# A minibinder against S-adenosylmethionine decarboxylase

The surface that this minibinder covered on S-adenosylmethionine decarboxylase comprised a lysine-rich helix, a neighbouring strand and the loop between them. The 79-residue binder lay across it with two helices. All structures and binding effects described here were computed, and only experiments could confirm them.

Target sequence: MPYGKELILDIHKCDTTTFNRKSLKKYFVKICKLIDMERAKLCWWDDHGVPEDEKQTFAHTKGTTAVQFILTSNITIHTLDILKNVYINIFSCKEFDEIAAEKFTKEWFKGEVVNSLTINRI

Starting binder: NDLAQARELAFEKQFMAEFLKEFPDATPKQQDQMLDAILDTMQALDFEKNPDLKATGRIEGTVLVAERGGKTVRVEAIR

Computed backbone of the complex, before any changes:
Amino acid sequence: MPYGKELILDIHKCDTTTFNRKSLKKYFVKICKLIDMERAKLCWWDDHGVPEDEKQTFAHTKGTTAVQFILTSNITIHTLDILKNVYINIFSCKEFDEIAAEKFTKEWFKGEVVNSLTINRI
Amino acid sequence: NDLAQARELAFEKQFMAEFLKEFPDATPKQQDQMLDAILDTMQALDFEKNPDLKATGRIEGTVLVAERGGKTVRVEAIR
Repeated sequence: MPYGKELILDIHKCDTTTFNRKSLKKYFVKICKLIDMERAKLCWWDDHGVPEDEKQTFAHTKGTTAVQFILTSNITIHTLDILKNVYINIFSCKEFDEIAAEKFTKEWFKGEVVNSLTINRI
Repeated sequence: NDLAQARELAFEKQFMAEFLKEFPDATPKQQDQMLDAILDTMQALDFEKNPDLKATGRIEGTVLVAERGGKTVRVEAIR
């Protein structure tokens, strides 16, 4: 019997007005309510509070990274402002509706799902 | 800031529980609207700053009323 499962989503052509801490915080609250996950700490890595000359400028690094800890594992997001892509992992040992999670996530970021994979974690 | 996040979680859980107690037949859409109102309230009251400040609040009909650090906000919860 597997430990749990992980939904992996790659979404392109997103609405980049959703690529900020306010939007992502709201996303974590709502996705966790949708899939019945208990939220804990939320951690960020981005340019918030970074001097302008030290901010990321490259297409593959300019964006927001966040980890929403949940009781049963974590949810990670990595947004890229220039590429307009978001990369999302939802990992939990508790069962969840990955089809509903994917639909909600696609609608939140208003993009095209180009990769969607659910894997068992042994 | 761990204290600020803990106060946000406590505020959210408290008001969702009070909402469901007052409106036990609330639909998923109404619950989602109330959750939005709670999140907007915490942002308007700047919960990320000055985490030692406590917040109080109540639900008046369809309106969430909350106070923090001498600031009061009213947010329409169900529409």

Each variant carried replacements in the parent sequence, meaning the best binder design up to that point.

## D32→L

Binder D32, on helix 2, formed a salt bridge with target K30. The D32→L mutant was predicted to bind less avidly than the parent sequence and was set aside. It could not be placed reliably on the target, so its contacts were unknown, but removing a negative charge beside a lysine was a plausible cause.

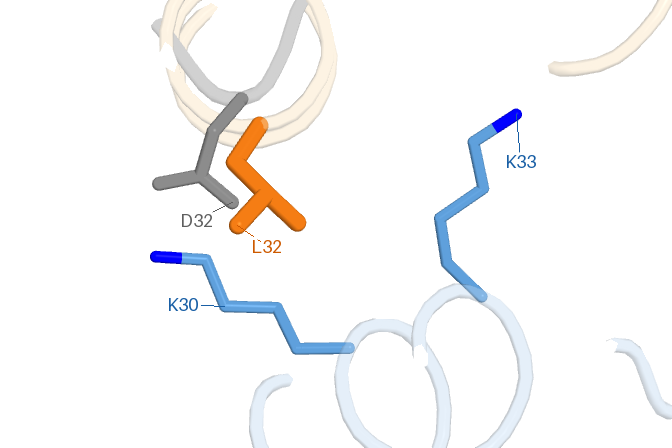
D32→L near target K30 and K33, with the old side chain gray, the new one orange and target residues blue. Dashes in these pictures mark polar contacts in a single prediction; some don't hold up in repeat predictions, and the text doesn't count them.

## Q43→W

Binder Q43, farther along helix 2, rested against target K22. The computed verdict on Q43→W was a gain, and the replacement was kept. Tryptophan lay against both R21 and K22 of the target, while binder D40 acquired a salt bridge to K22. A broad aromatic ring probably suited the long hydrocarbon stems and positive tips of these side chains.

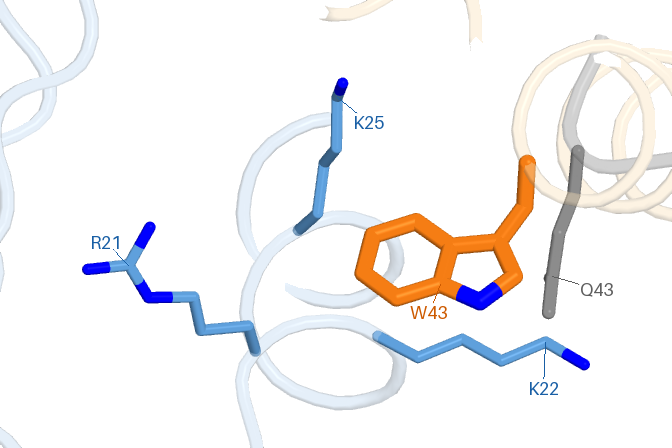
Q43→W beside target R21, K22 and K25.

## L9→M/M42→S

Binder L9, on helix 1, only grazed target R39, and M42, on helix 2, had no lasting contact. Compared with the parent sequence, L9→M/M42→S ranked far higher for predicted binding, and both replacements were carried forward.

M9 settled against target R39, and S42 formed a hydrogen bond to target K25. Binder E12 switched its salt bridge from R39 to K25, while binder L35 reached target K30 and binder D36 paired with target K26. A small hydroxyl side chain may have accommodated K25 better than methionine had, although neither replacement was tested alone.

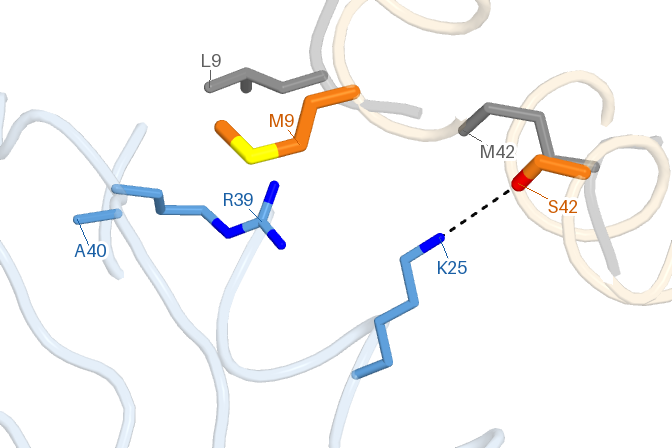
L9→M/M42→S with target K25, R39 and A40.

## L35→Y/W43→Y

On helix 2, binder L35 touched target V29 and K30, and W43 now lay against target R21, K22 and K25. The L35→Y/W43→Y mutant was expected to bind far less avidly than the parent sequence and was dropped. Y35 retained only V29, and Y43 only K22. The binder's M9, D36 and S42 also lost their respective contacts with target R39, K26 and K25, suggesting that one or both tyrosines disturbed the wider fit.

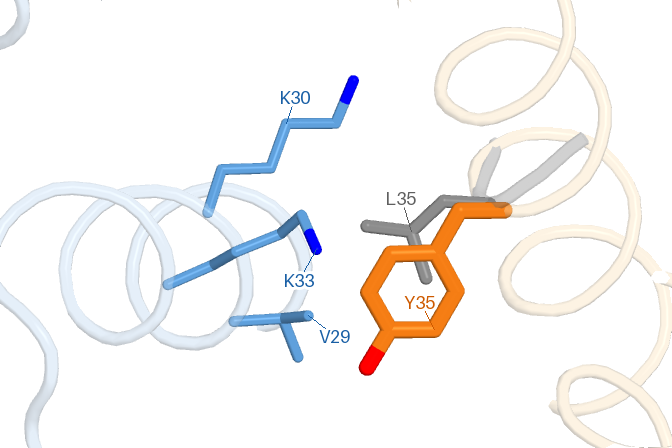
L35→Y near target V29, K30 and K33.

## D36→H

Binder D36, on helix 2, bridged target K26 and K30. For D36→H the prediction was a loss, so aspartate stayed. Histidine offered a hydrogen bond to K30 in place of the salt bridges, and binder L35 and W43 parted from target K30 and K25, respectively. A mostly neutral ring was probably a poor substitute for a carboxylate between lysines.

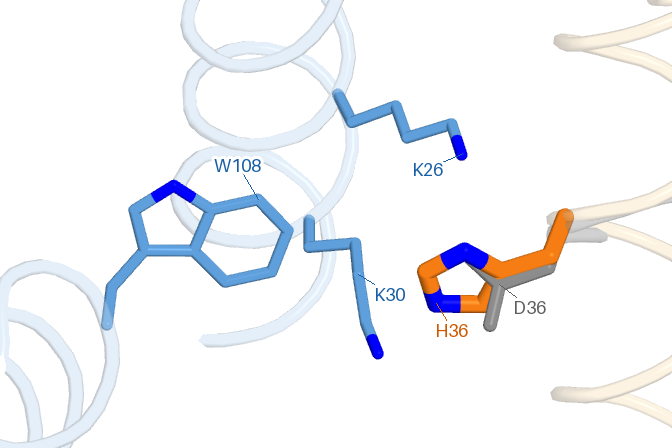
D36→H with target K26, K30 and W108.

## Q5→V/S42→Y

Binder Q5, on helix 1, leaned on target L42 and hydrogen-bonded to its backbone, while binder S42 bonded to target K25. Against the parent sequence, Q5→V/S42→Y ranked far lower for modelled binding and was discarded.

V5 touched target A40 instead, and Y42 found no stable partner. Contacts rearranged widely: binder D2 lost target K41, E8 gained target R39, and E12 moved from target K25 to K33. Valine's inability to form the side-chain hydrogen bond, tyrosine's bulk, or both may have been responsible.

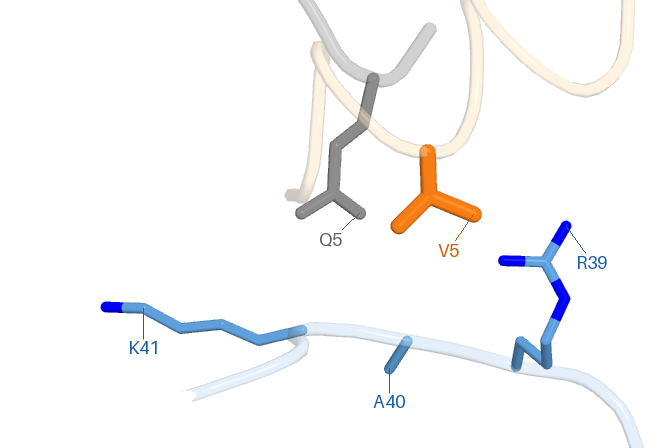
Q5→V near target R39, A40 and K41, with the old binder laid onto the new pose.

## L35→W/W43→Y

Binder L35 sat against target V29 and K30, and W43 against target R21, K22 and K25. The L35→W/W43→Y mutant was predicted to bind much less avidly than the parent sequence and was not kept. No dependable binding arrangement emerged. Tryptophan may have been too large for position 35, but both variants with a ring there also carried W43→Y, which could equally have caused the losses.

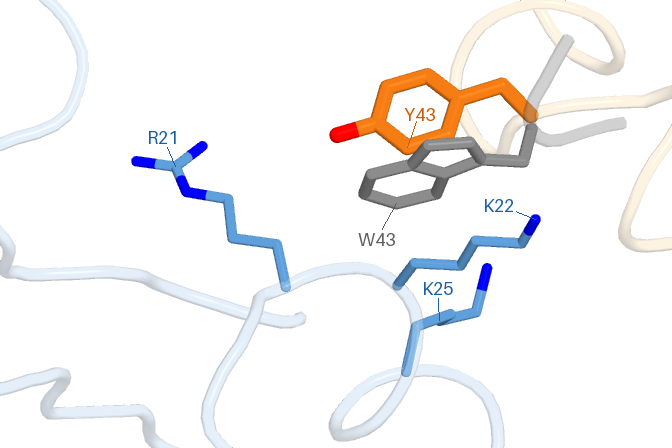
W43→Y beside target R21, K22 and K25.

## W43→H/V63→T

Whereas binder W43 covered target R21, K22 and K25, V63, on the binder's second strand, made no persistent contact. The calculation returned a gain for W43→H/V63→T, which became the parent sequence. H43 touched only K22, T63 remained without a target partner, and binder M9 and S42 loosened from target R39 and K25. These contacts did not explain the improvement, and neither replacement could be credited alone.

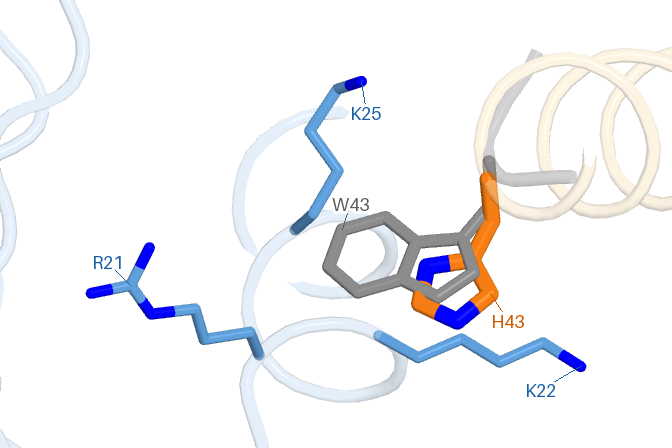
W43→H with target R21, K22 and K25.

## L35→D/D40→W

Binder L35 contacted target V29 and K30, and D40, also on helix 2, paired with target K22 and K26. Set beside the parent sequence, L35→D/D40→W ranked far lower for predicted binding and was rejected. D35 formed a salt bridge with target K33, while W40 merely rested on K22. The new ion pair apparently could not repay the loss of nonpolar packing at V29 together with the bridges from D40.

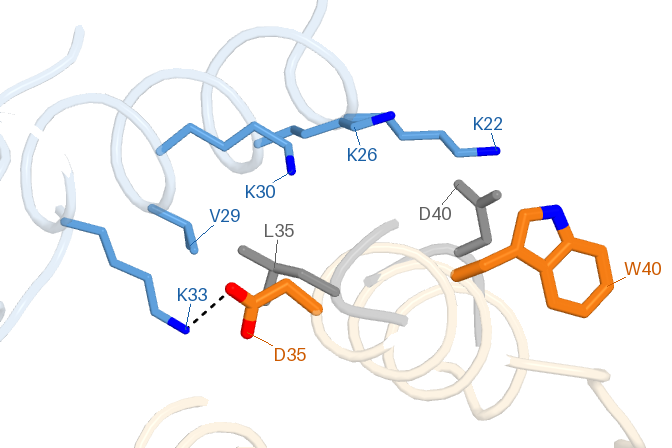
L35→D/D40→W among target K22, K26, V29, K30 and K33.

## D2→K

Binder D2, at the start of helix 1, formed a salt bridge with K41 on the target strand. The D2→K mutant was modelled as binding far less avidly than the parent sequence, which was retained. The new lysine made no sustained contact. Reversing the charge probably turned attraction into repulsion, indicating that even this peripheral position mattered.

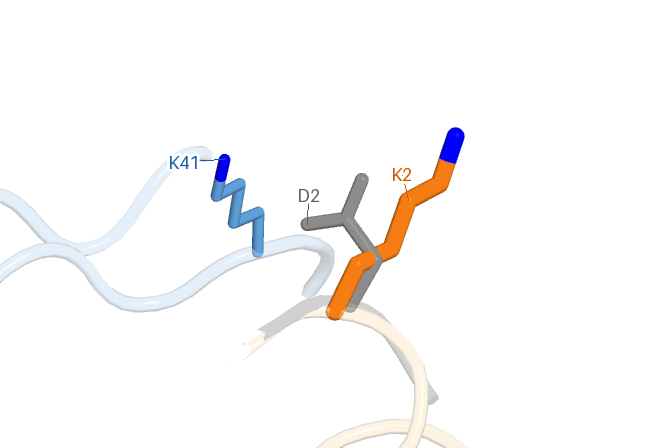
D2→K near target K41.

## E12→D

Binder E12, on helix 1, paired with target K25. The computed verdict on E12→D was a large loss, and glutamate stayed. The variant's placement was too uncertain for contacts to be read. Because aspartate kept the charge but was shorter by a methylene group, reach may have mattered, as may aspartate's weaker tendency to form helices.

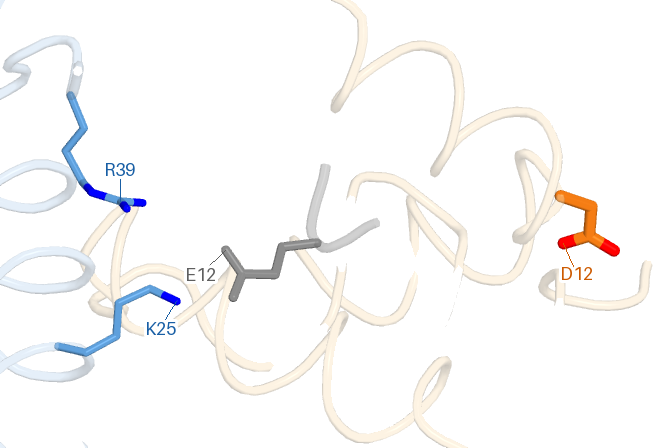
E12→D near target K25 and R39, with the variant laid onto the earlier design's pose.

## Q5→M/M9→L

Binder Q5 held the backbone of target L42, while M9 by now only brushed target R39 and A40. Relative to the parent sequence, Q5→M/M9→L ranked lower for expected binding and was not adopted. M5 lay against target K41 and L42, and L9 scarcely reached R39. The missing backbone hydrogen bond was the clearest difference and a likely cost, though a contribution from position 9 could not be excluded.

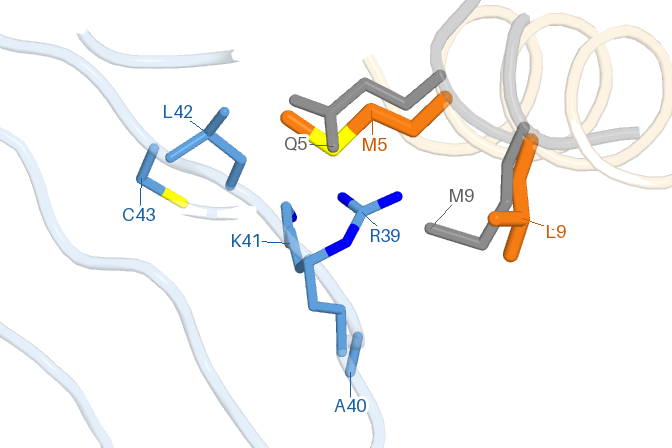
Q5→M/M9→L with target R39, A40, K41, L42 and C43.

## H43→Q

Binder H43 rested on target K22. The H43→Q mutant, which restored the starting residue, was expected to bind less avidly than the parent sequence, so histidine remained. Glutamine also touched K22, and binder M9 regained target R39, leaving no obvious explanation in the contacts. Since tryptophan and histidine had each outranked glutamine in a single replacement, a ring against K22 may have helped, although the tyrosine variants gave no support for extending this to every ring.

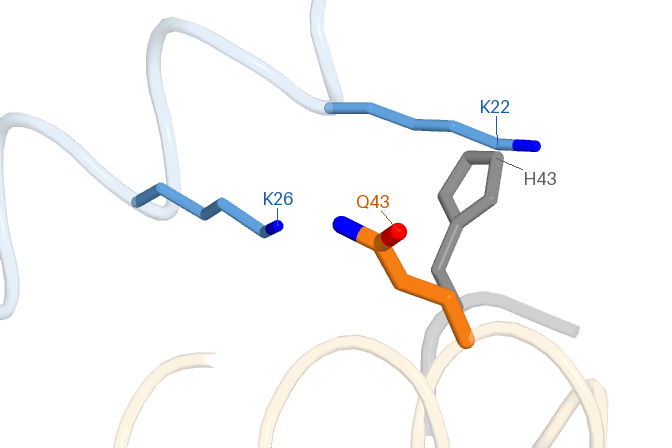
H43→Q beside target K22 and K26.

## E8→K/S42→N

Binder E8, on helix 1, formed a salt bridge with target K25, which binder S42 now only skimmed. The prediction for E8→K/S42→N was a large loss, and the parent sequence stood. Neither new side chain held on to the target, and the binder shifted position. Repulsion between binder K8 and target K25 was a likely cause, though the effect of asparagine was not separated from it.

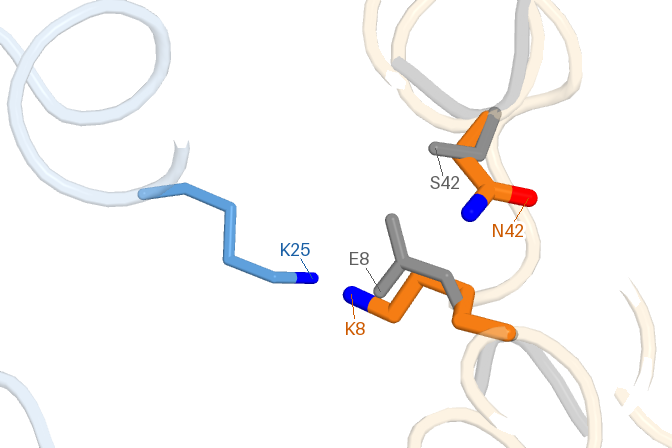
E8→K/S42→N around target K25.

## Q5→M/L39→V

Binder Q5 bonded to the backbone of target L42, and binder L39, on helix 2, lay against target K26 and V29. Benchmarked against the parent sequence, Q5→M/L39→V ranked far lower for computed binding and was dropped.

M5 touched only target K41, and V39 met target K25 and K26 but no longer V29. Binder D36 lost its bridge to K26, and new contacts, including a hydrogen bond from binder Q31 to target K33, did not compensate. The loss exceeded that of Q5→M/M9→L, hinting that leucine's reach at position 39 was valuable.

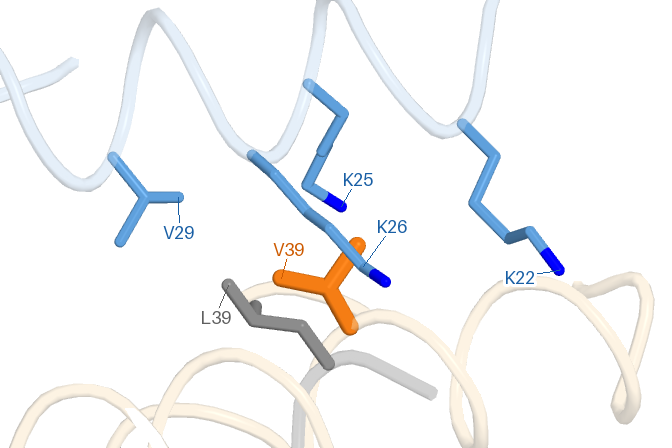
L39→V with target K22, K25, K26 and V29.

## E12→K/D40→T

Binder E12 paired with target K25, and D40 with target K22 and K26. The E12→K/D40→T mutant was predicted to bind far less avidly than the parent sequence and was set aside. It yielded no trustworthy model of the complex. Reversing one negative charge and removing another presumably weakened the attraction of both binder helices to the target's lysines.

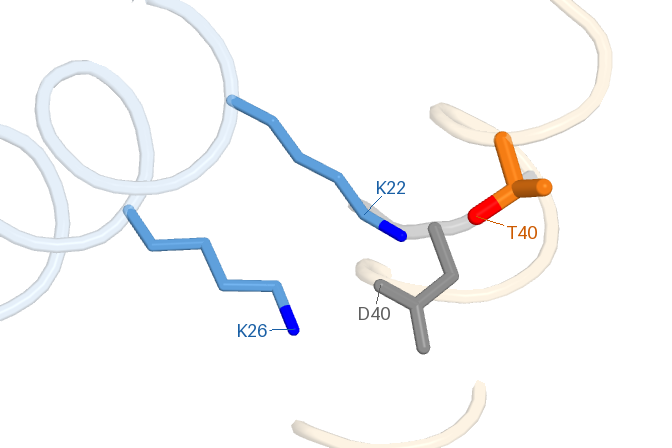
D40→T near target K22 and K26, with the variant laid onto the earlier design's pose.

## S42→M/H43→D

Binder S42 lay just within reach of target K25, and H43 touched target K22. The modelled result of S42→M/H43→D was a large loss, and neither replacement was kept. M42 had no regular partner, while D43 touched K22 without forming a salt bridge. Binder E12 and D36 lost their bridges to target K25 and K26. Those same bridges had appeared when serine was introduced, suggesting that a small residue at position 42 permitted them, although both observations came from paired replacements.

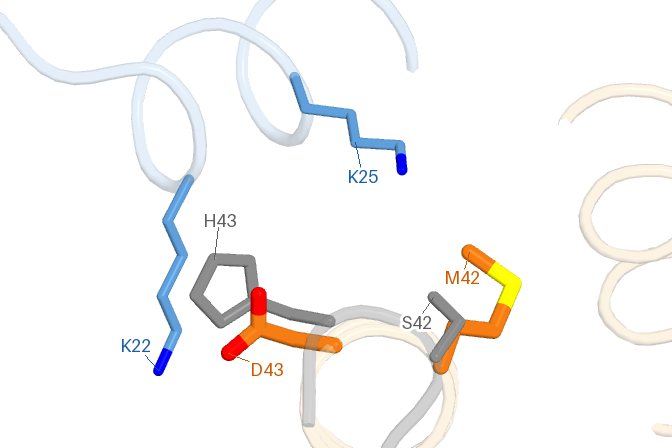
S42→M/H43→D beside target K22 and K25.

## The design with L9→M/M42→S/Q43→H/V63→T

The best design overall was the one reached with W43→H/V63→T. It differed from the starting binder by L9→M/M42→S/Q43→H/V63→T, ranked far above it for predicted binding, and had a confidently modelled interface.

Final binder: NDLAQAREMAFEKQFMAEFLKEFPDATPKQQDQMLDAILDTSHALDFEKNPDLKATGRIEGTTLVAERGGKTVRVEAIR

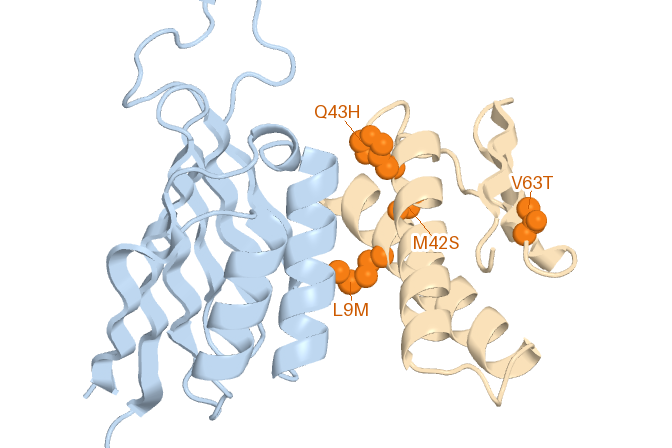
The whole final complex, with the target pale blue, the binder pale orange and side chains that differ from the start as orange spheres.

## What the target asked of a binder

The predictions favored acidic side chains placed to meet the target's lysines. On helix 1, D2 met target K41, and E8 and E12 met target K25, with glutamate strongly preferred to aspartate at position 12. On helix 2, D32, D36 and D40 engaged the target's row of K30, K26 and K22.

Among these charges, the models favored leucines at binder positions 35 and 39 over target V29, and glutamine at position 5 for its hydrogen bond to the target strand. At position 43, histidine or tryptophan suited target K22 better than glutamine did. Serine at 42 and methionine at 9 were favored as a pair, while the contribution of T63 remained unresolved.

The clearest changes to avoid were removing or reversing the interface's negative charges and shortening E12. Paired replacements also counted against nonpolar residues at 5, larger residues at 42, tyrosine at 43 and substitutes for either leucine. Negative charge alone was not enough, since variants with aspartate at 35 or 43 fared poorly in the predictions: this surface appeared to need close packing as well as well-placed acids.